# Substitutions in a minibinder against an SMI1/KNR4 family protein

The target is an SMI1/KNR4 family protein from Bacillaceae.

Target sequence: MLLPEEFNRNWDVNKNGPLLKFLYDDLIETPFSEEFKRFLSLGGLPETPPPYLDFTSSQSSFKPITSIFDMSEAFRKYWLLGSTGSGDPICIIENNERIVYLNNGDEYKEVFINSSINQFAECILLFSEMIDKAVQINGEDAFIDNDIPEYVIEWLKEELKRVDSNCIKEGSFWDIEIENLYE

Starting binder sequence: MSEFDEVVEELIEKYKAKGRKIPVDFLEELKNADFSDEEKEELAKSGSREFRMKLRRRASEFAKRKGLGHVESKLGFLLPLLFSKVVEKHKQ

Backbone model:
């Protein structure tokens, strides 16, 4: 399991920007585990990591998505962390702490991302490392050009599966992102 | 001419030569945008979080207009490359 300090150590601030840390005091009254609260306060989240995710809005306003958008009460269990590059809300679910996005284009249907915040952060780090490997092999445009060696994509698949065996199942977020690497 | 403007022009020329239409179209939008000299200077000096976020919002809107929902992760790499080159040029 990736610890907050390991995440901080492995994240390249110069390349990918800072990790944005939550104030622990803002998390105390939330219905989440101490492990989650410590990860957000000590580990943080990157502000705009690949694959073009955005966590800049949640640090000062971590609350149920129904407090932010006009949505049915069925969505009260979802707490807003950020968004995908397509504008889909990325949320953590009360009680099971799974990370999902709500597909804005399909009536906010839930799409699985990761089993925990720690696993999510590690998968983001691995995706960034995949880009680094591709760039080292095929040059600075490797990711933009979809010029990623198959063995690098296979390495990423194996690492994502190791971190979270559920995250690359068909239709899950990381499965879709892997499919995007083939065009 | 700011470092930002110089890097945008350099990247436009590079991706035109490579035939990469999507990066060129996006960079042309940045070239034609009405960004202040202060914003560009702050990006070069310190990485300006506010301007970086403004550019990322523009990338997201561009991707939506072009129907690039799953491809916008590639524009997300283009922006870090642009930021890195701007900072690098400023140090010279």
């Amino acid at each position: 399991m990736l610890l907050p300090e390991e995440f901080n150590r492995n994240w390249d601030v110069n390349k990918n920007g800072p990790l944005l840390k939550f104030l622990y005091d803002d998390l105390i009254e939330t219905p989440f585990s101490e492990e989650f609260k410590r990860f957000l306060s000590l580990g943080g989240l990157p502000e705009t990591p690949p694959p073009y995710l955005d966590f800049t809005s949640s640090q000062s306003s971590f609350k149920p998505i129904t407090s932010i958008f006009d949505m049915s009460e069925a969505f009260r269990k979802y707490w807003l962390l950020g968004s995908t590059g397509s504008g889909d809300p990325i949320c953590i679910i009360e009680n099971n702490e799974r990370i999902v996005y709500l597909n804005n284009g399909d009536e906010y249907k839930e799409v699985f991302i990761n089993s925990s915040i720690n696993q999510f952060a590690e998968c983001i780090l691995l995706f960034s490392e995949m880009i680094d490997k591709a760039v080292q092999i095929n040059g600075e445009d490797a990711f933009i050009d979809n010029d990623i060696p198959e063995y690098v994509i296979e390495w990423l698949k194996e690492e994502l599966k190791r971190v979270d065996s559920n995250c690359i199942k068909e239709g899950s977020f990381w499965d879709i992102e892997i499919e995007n690497l083939y065009e | 001419m700011s470092e930002f403007d110089e890097v945008v022009e350099e990247l436009i020329e590079k991706y035109k030569a490579k035939g990469r239409k999507i990066p060129v179209d996006f960079l042309e939008e940045l070239k034609n945008a009405d960004f202040s000299d202060e914003e560009k200077e702050e990006l070069a000096k310190s990485g300006s979080r506010e301007f970086r976020m403004k550019l990322r919002r523009r990338a997201s809107e561009f991707a939506k207009r072009k129907g690039l929902g799953h491809v916008e992760s590639k524009l997300g790499f283009l922006l870090p490359l642009l930021f890195s080159k701007v900072v690098e040029k400023h140090k010279q």

All structures and binding effects described here come from computational prediction, not laboratory measurement.

1. The binder's Met53 rests against target Thr48 and Thr56. Would the Met53Lys mutant hurt the binder's grip? Yes, it is predicted to weaken binding, so the starting design remains the running best. No reliable bound arrangement emerges, perhaps because a charged tip suits this threonine patch less well than methionine does.

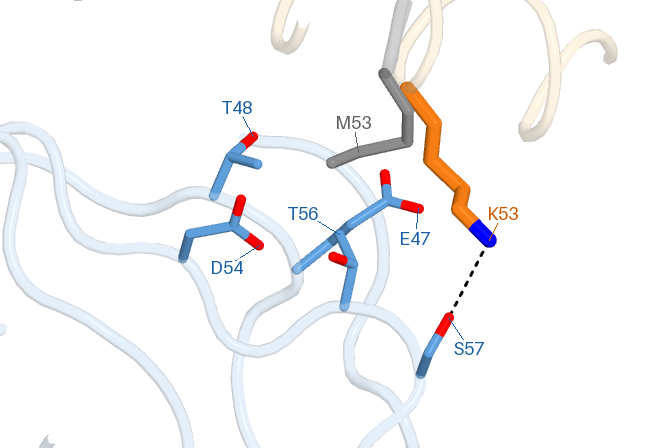
Met53Lys, with the old side chain gray, the new one orange, and target residues, including Thr48 and Thr56, blue. These views use one predicted model apiece and draw its polar contacts as dashes; the text counts only contacts that most of the models share.

2. Binder Lys14, in helix 1, forms salt bridges with target Glu140 and Asp141. What verdict describes the predicted binding consequence of Lys14Gly? Decline, and a steep one. The binder's placement becomes uncertain. Glycine cannot pair with either acid and may also loosen the helix.

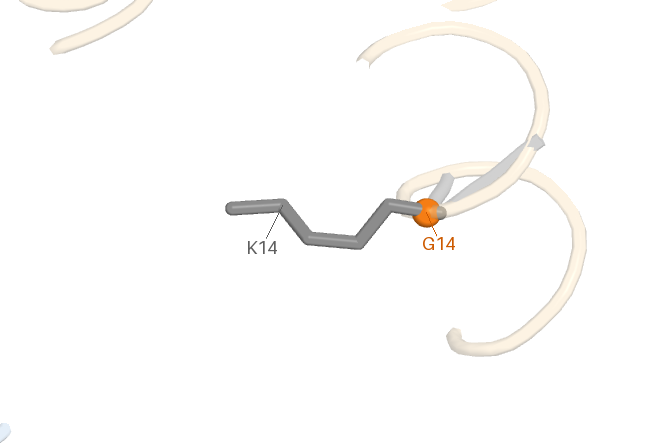
Lys14Gly, with the old binder overlaid on the new pose and no target residue near enough to draw.

3. Binder Tyr15 lies against target Asp141 and Ile144, hydrogen-bonding to the former. Does Tyr15Lys push predicted affinity up or down? Far down. The mutant has no convincing docked position, suggesting that a flexible, positive side chain cannot replace the ring, even beside an acid.

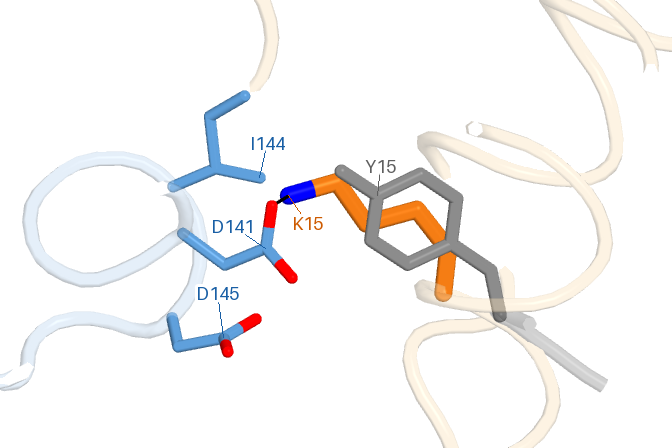
Tyr15Lys beside target Asp141, Ile144 and Asp145.

4. The binder's loop residue Gly69 makes a backbone hydrogen bond to target Ser86. Its Glu72, in helix 5, touches target Tyr52, Gly85 and Ser86, bonding to the serine's backbone. Is Gly69Met+Glu72Ile bad news for binding? No, predicted binding rises sharply, and this becomes the running best. Met69 leans on Ser86, Ile72 sits against Tyr52 and Gly85, and binder Ser60 gains a hydrogen bond to Tyr52. Nonpolar packing probably suits this patch, though neither substitution can be credited alone.

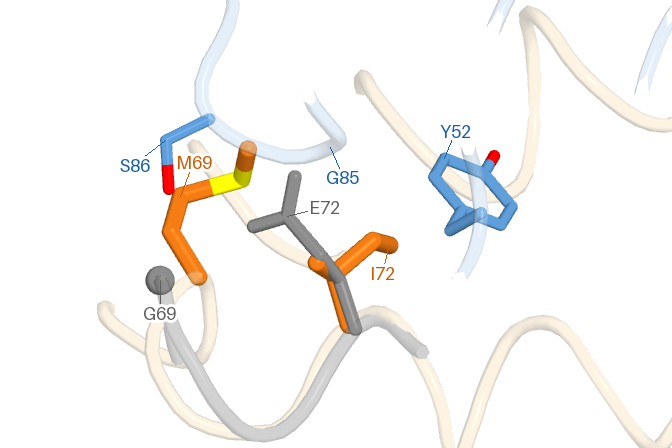
Gly69Met+Glu72Ile with target Tyr52, Gly85 and Ser86.

5. Binder Arg56 touches target Thr48 and Tyr52, hydrogen-bonds to the Tyr52 and Leu53 backbone, and pairs with Asp54. Binder Lys74 contacts target Phe143 and bonds to Asn146 and the backbone of Asn180 and Glu183. Should Arg56His+Lys74Glu be considered a downgrade from the running best? Yes, a large predicted downgrade, with no dependable complex. Shortening one basic side chain and reversing the other's charge may disrupt both polar networks.

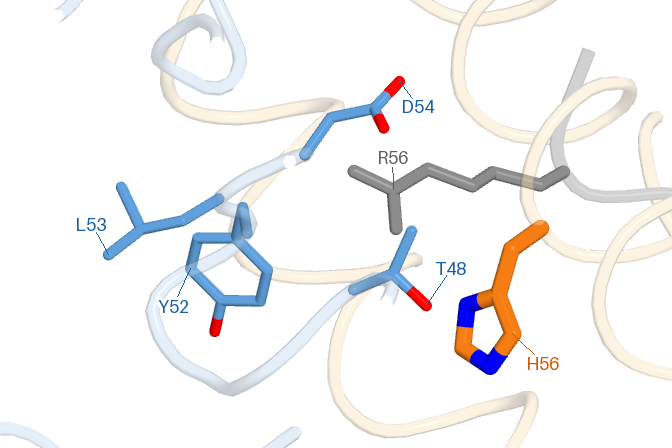
Arg56His with target Thr48, Tyr52, Leu53 and Asp54.

6. In the running best, binder Tyr15 touches and hydrogen-bonds to target Asp141. True or false: with Tyr15His, the binder no longer binds as well? False; it is predicted to bind better, and the substitution is carried forward. His15 only grazes Asp141, so the contacts do not explain the gain. Given the lysine result, a compact, mostly neutral ring may suit this position.

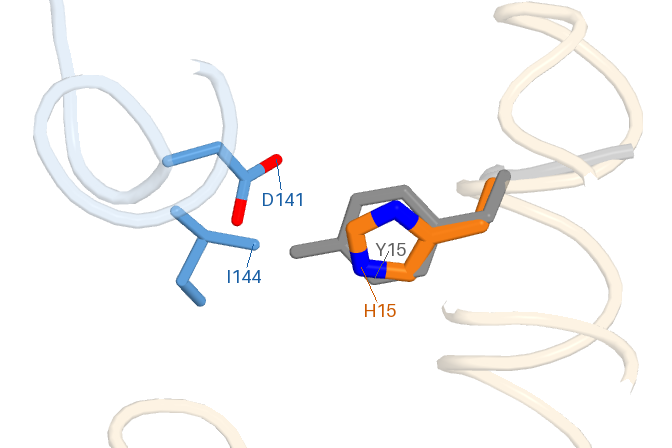
Tyr15His near target Asp141 and Ile144.

7. Binder Lys14 still pairs with target Glu140 and Asp141. Would Lys14Glu loosen the binder's hold? Yes, weaker binding is expected. Glu14 places a negative charge near both acids, probably trading attraction for repulsion.

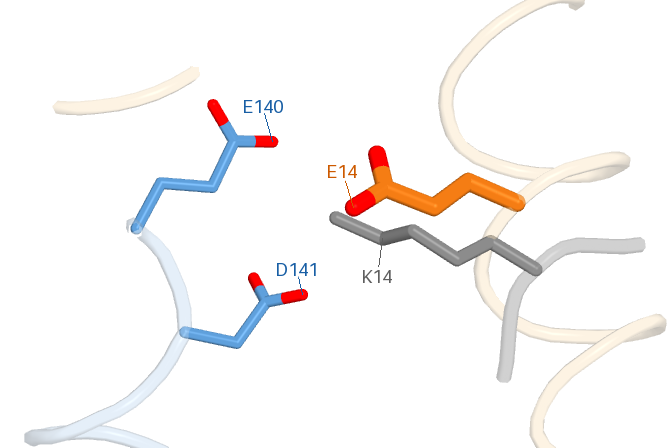
Lys14Glu with target Glu140 and Asp141.

8. Binder Arg49 lies against target Glu47 and Thr56, forming a salt bridge to the first and a hydrogen bond to the second's backbone. Binder Ile72 meets target Tyr52 and Gly85. What does Arg49Lys+Ile72Glu bring to predicted binding? Decline, by a wide margin. The complex cannot be modelled with confidence. Lysine may not reproduce arginine's bonds, and glutamate returns charge to a packing site, but their effects are not separated.

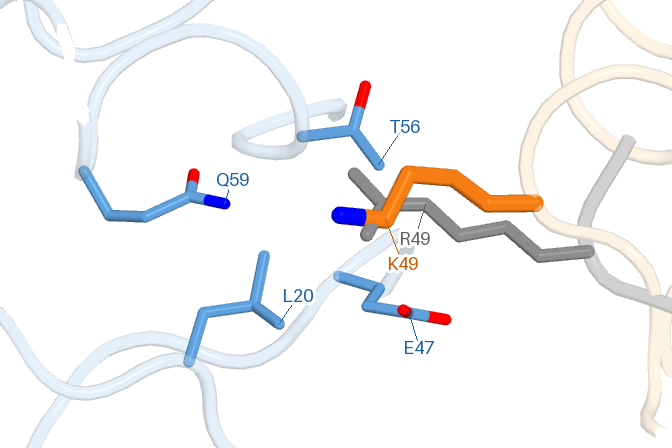
Arg49Lys with target Leu20, Glu47, Thr56 and Gln59.

9. Binder Arg49 engages target Glu47 and Thr56, while binder Arg56 engages Thr48 and the loop from Tyr52 to Asp54. Which way does Arg49Tyr+Arg56Lys move computed affinity? Down, steeply. No trustworthy binding position appears. Losing both guanidinium groups, each able to combine a salt bridge with hydrogen bonds, is a plausible cause.

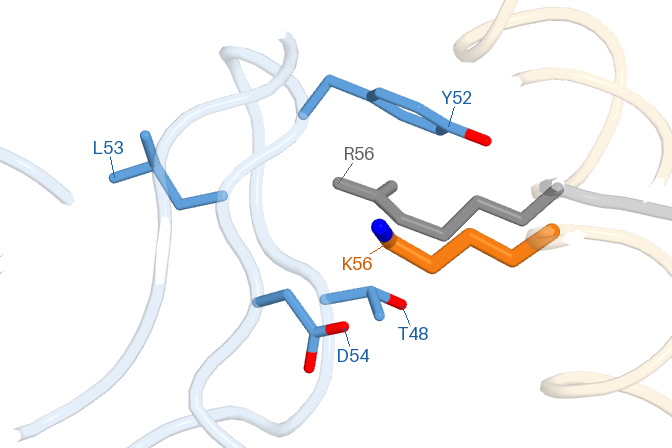
Arg56Lys with target Thr48, Tyr52, Leu53 and Asp54.

10. Binder Phe77, in helix 5, nestles among target Pro50, Ile131, Phe143 and Ile144. Does Phe77Trp spell trouble for binding? No, the prediction is about neutral, and the running best stands. Trp77 keeps those partners and also reaches target Lys15. This hydrophobic site apparently accepts a larger ring without rewarding it.

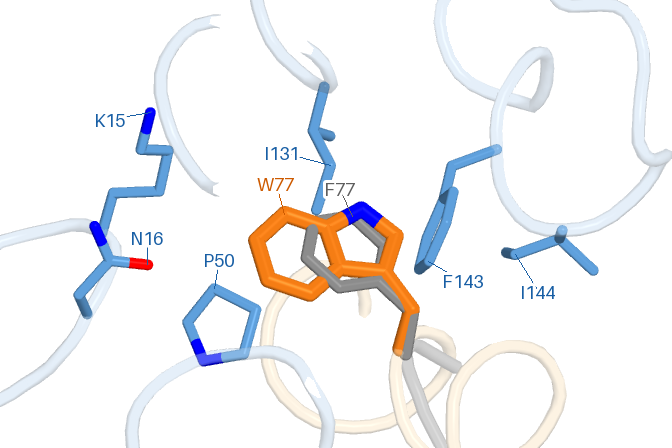
Phe77Trp among target Lys15, Pro50, Ile131, Phe143 and Ile144.

11. Phe77Tyr adds a hydroxyl to the same binder ring in that hydrophobic site. Does it count as a downgrade? No, it is essentially a lateral move in predicted binding, and Phe77 stays. Tyr77 meets the same target residues, suggesting that the aromatic ring supplies what matters.

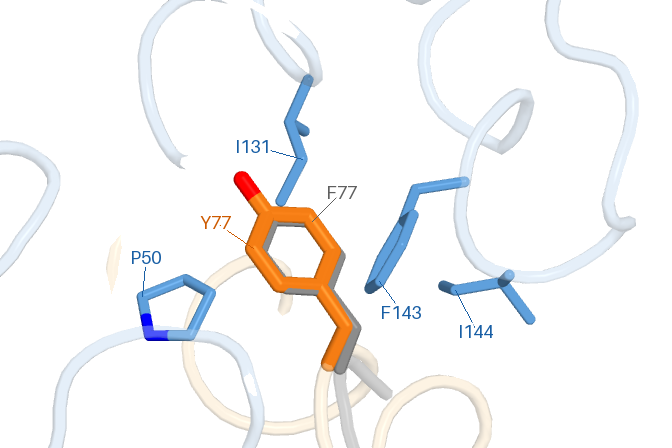
Phe77Tyr among target Pro50, Ile131, Phe143 and Ile144.

12. Binder Arg56 ties together target Thr48, Asp54 and the backbone of Tyr52 and Leu53. True or false: with Arg56Lys alone, binding falls below that of the running best? True, it is predicted to fall far below, and the docking becomes unreliable. Positive charge is retained, so arginine's reach and multiple hydrogen-bond donors probably matter. This substitution could by itself account for mutant 9.

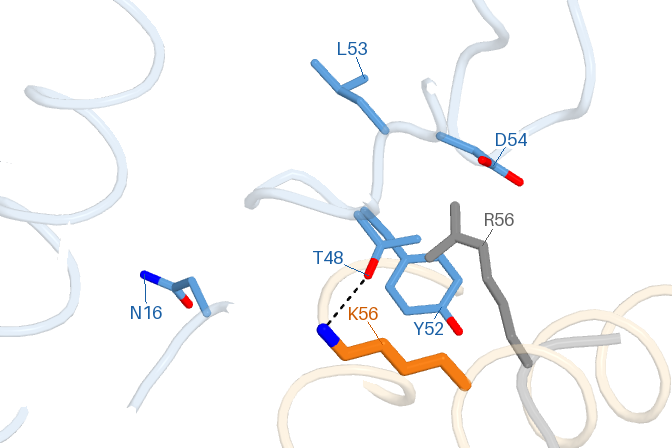
Arg56Lys near target Asn16, Thr48, Tyr52, Leu53 and Asp54.

13. Binder Phe77 occupies the hydrophobic site around target Phe143, and binder Leu81 rests on target Glu140. Would Phe77Trp+Leu81Arg hurt the grip? Yes, modelled binding weakens greatly. Trp77 keeps the ring's contacts, and Arg81 forms a salt bridge with Glu140. Binder Arg20 gains packing and a salt bridge with target Asp141, while target Asp145 loses its bridge to binder Lys18 and its packing with Arg20. Since Phe77Trp alone is neutral, Leu81Arg is the likely culprit, perhaps by disturbing the neighbouring charge pairs.

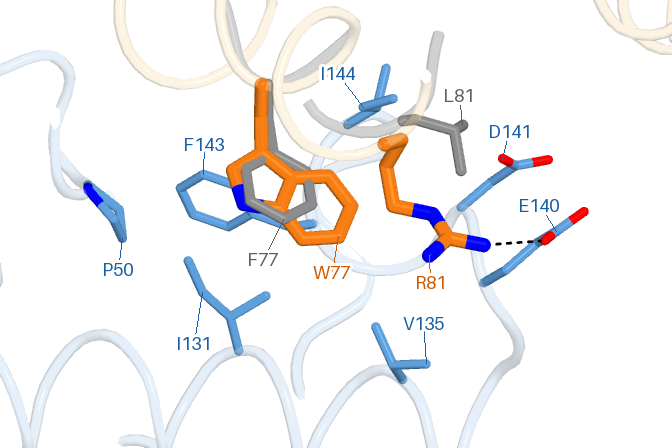
Phe77Trp+Leu81Arg with target residues including Ile131, Glu140, Asp141 and Phe143.

14. Binder Lys18 forms salt bridges with target Asp141 and Asp145, whereas binder Pro23, in helix 2, has no lasting target contact. What verdict sums up predicted binding for Lys18His+Pro23Ile? Decline, and a large one. Ile23 reaches target Ile144, but His18 finds no steady partner, and binder Arg20 again shifts its packing from Asp145 to Asp141. The lost bridges may be responsible, although replacing proline could also alter the backbone.

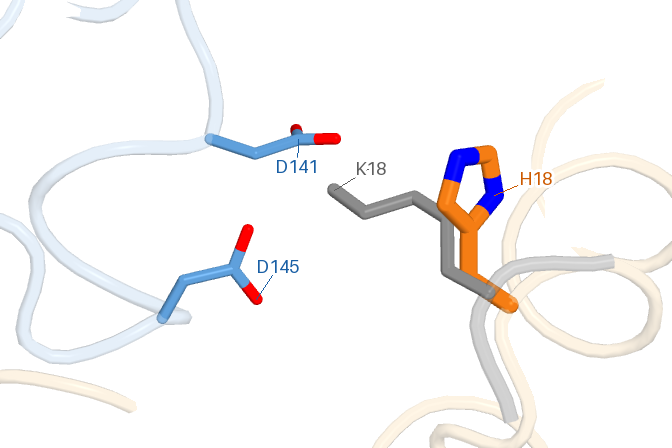
Lys18His with target Asp141 and Asp145.

15. Lys14Tyr replaces the binder lysine that pairs with target Glu140 and Asp141. Does expected affinity go up or down? Down, by a lot. Tyr14 touches and hydrogen-bonds to Asp141, which binder Arg20 also engages, while binder Lys18 loses its bridge to target Asp145. Glycine, glutamate and tyrosine all lose here, pointing to a need for positive charge, though the contacts do not explain why glutamate costs least.

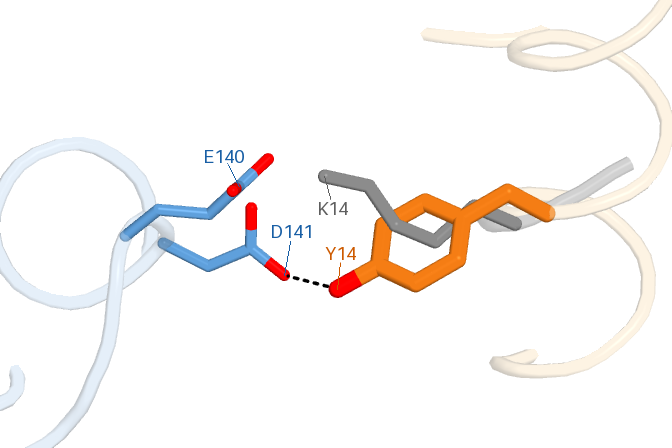
Lys14Tyr with target Glu140 and Asp141.

16. Binder Ile22, in helix 2, makes no persistent contact with the target. Is Ile22Val a step down from the running best? No, it is predicted to be a sideways step, and Ile22 stays. Val22 likewise has no steady partner, so this small trim probably leaves the interface undisturbed.

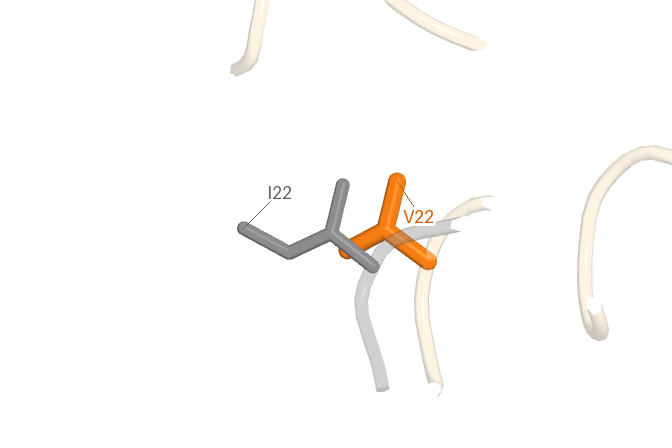
Ile22Val, with no target residue close enough to draw.

The overall best is mutant 6, which carries Tyr15His+Gly69Met+Glu72Ile and is predicted to bind far better than the start, with a confidently modelled interface.

Final binder sequence: MSEFDEVVEELIEKHKAKGRKIPVDFLEELKNADFSDEEKEELAKSGSREFRMKLRRRASEFAKRKGLMHVISKLGFLLPLLFSKVVEKHKQ

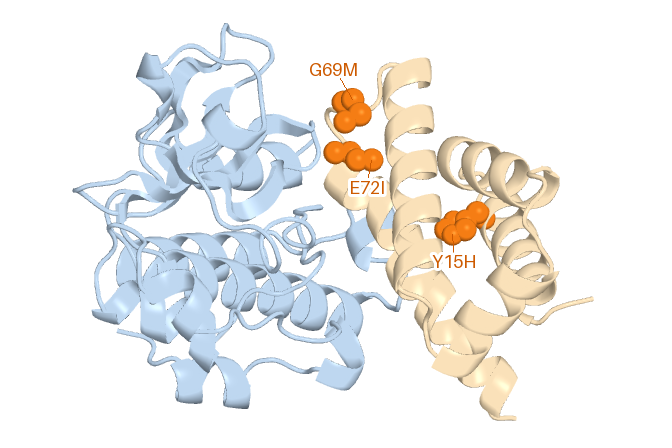
The final complex, with the target pale blue, the binder pale orange, and the side chains from Tyr15His+Gly69Met+Glu72Ile as orange spheres.

The predictions favor positive binder side chains facing target Glu140, Asp141 and Asp145. Lys14 has the clearest support, while Lys18, Arg20 and Lys85 also form salt bridges there. Extra positive charge is not automatically helpful: binder position 15 favors histidine over tyrosine and tyrosine over lysine, and position 81 appears to prefer leucine to arginine.

In binder helix 4, they favor Met53 against target Thr48 and Thr56, and specifically arginine at 56 for the target loop from Tyr52 to Asp54. Binder Arg49 and Arg52 pair with target Glu47, although neither is tested alone.

In binder helix 5, they favor nonpolar Ile72, introduced together with Met69 in the preceding loop, and retain Lys74 with its hydrogen bonds. Phenylalanine, tyrosine and tryptophan serve about equally at 77. The changes to avoid are removing the charge at binder position 14, putting lysine at 15, 53 or 56, and gaining a new contact at the expense of established salt bridges.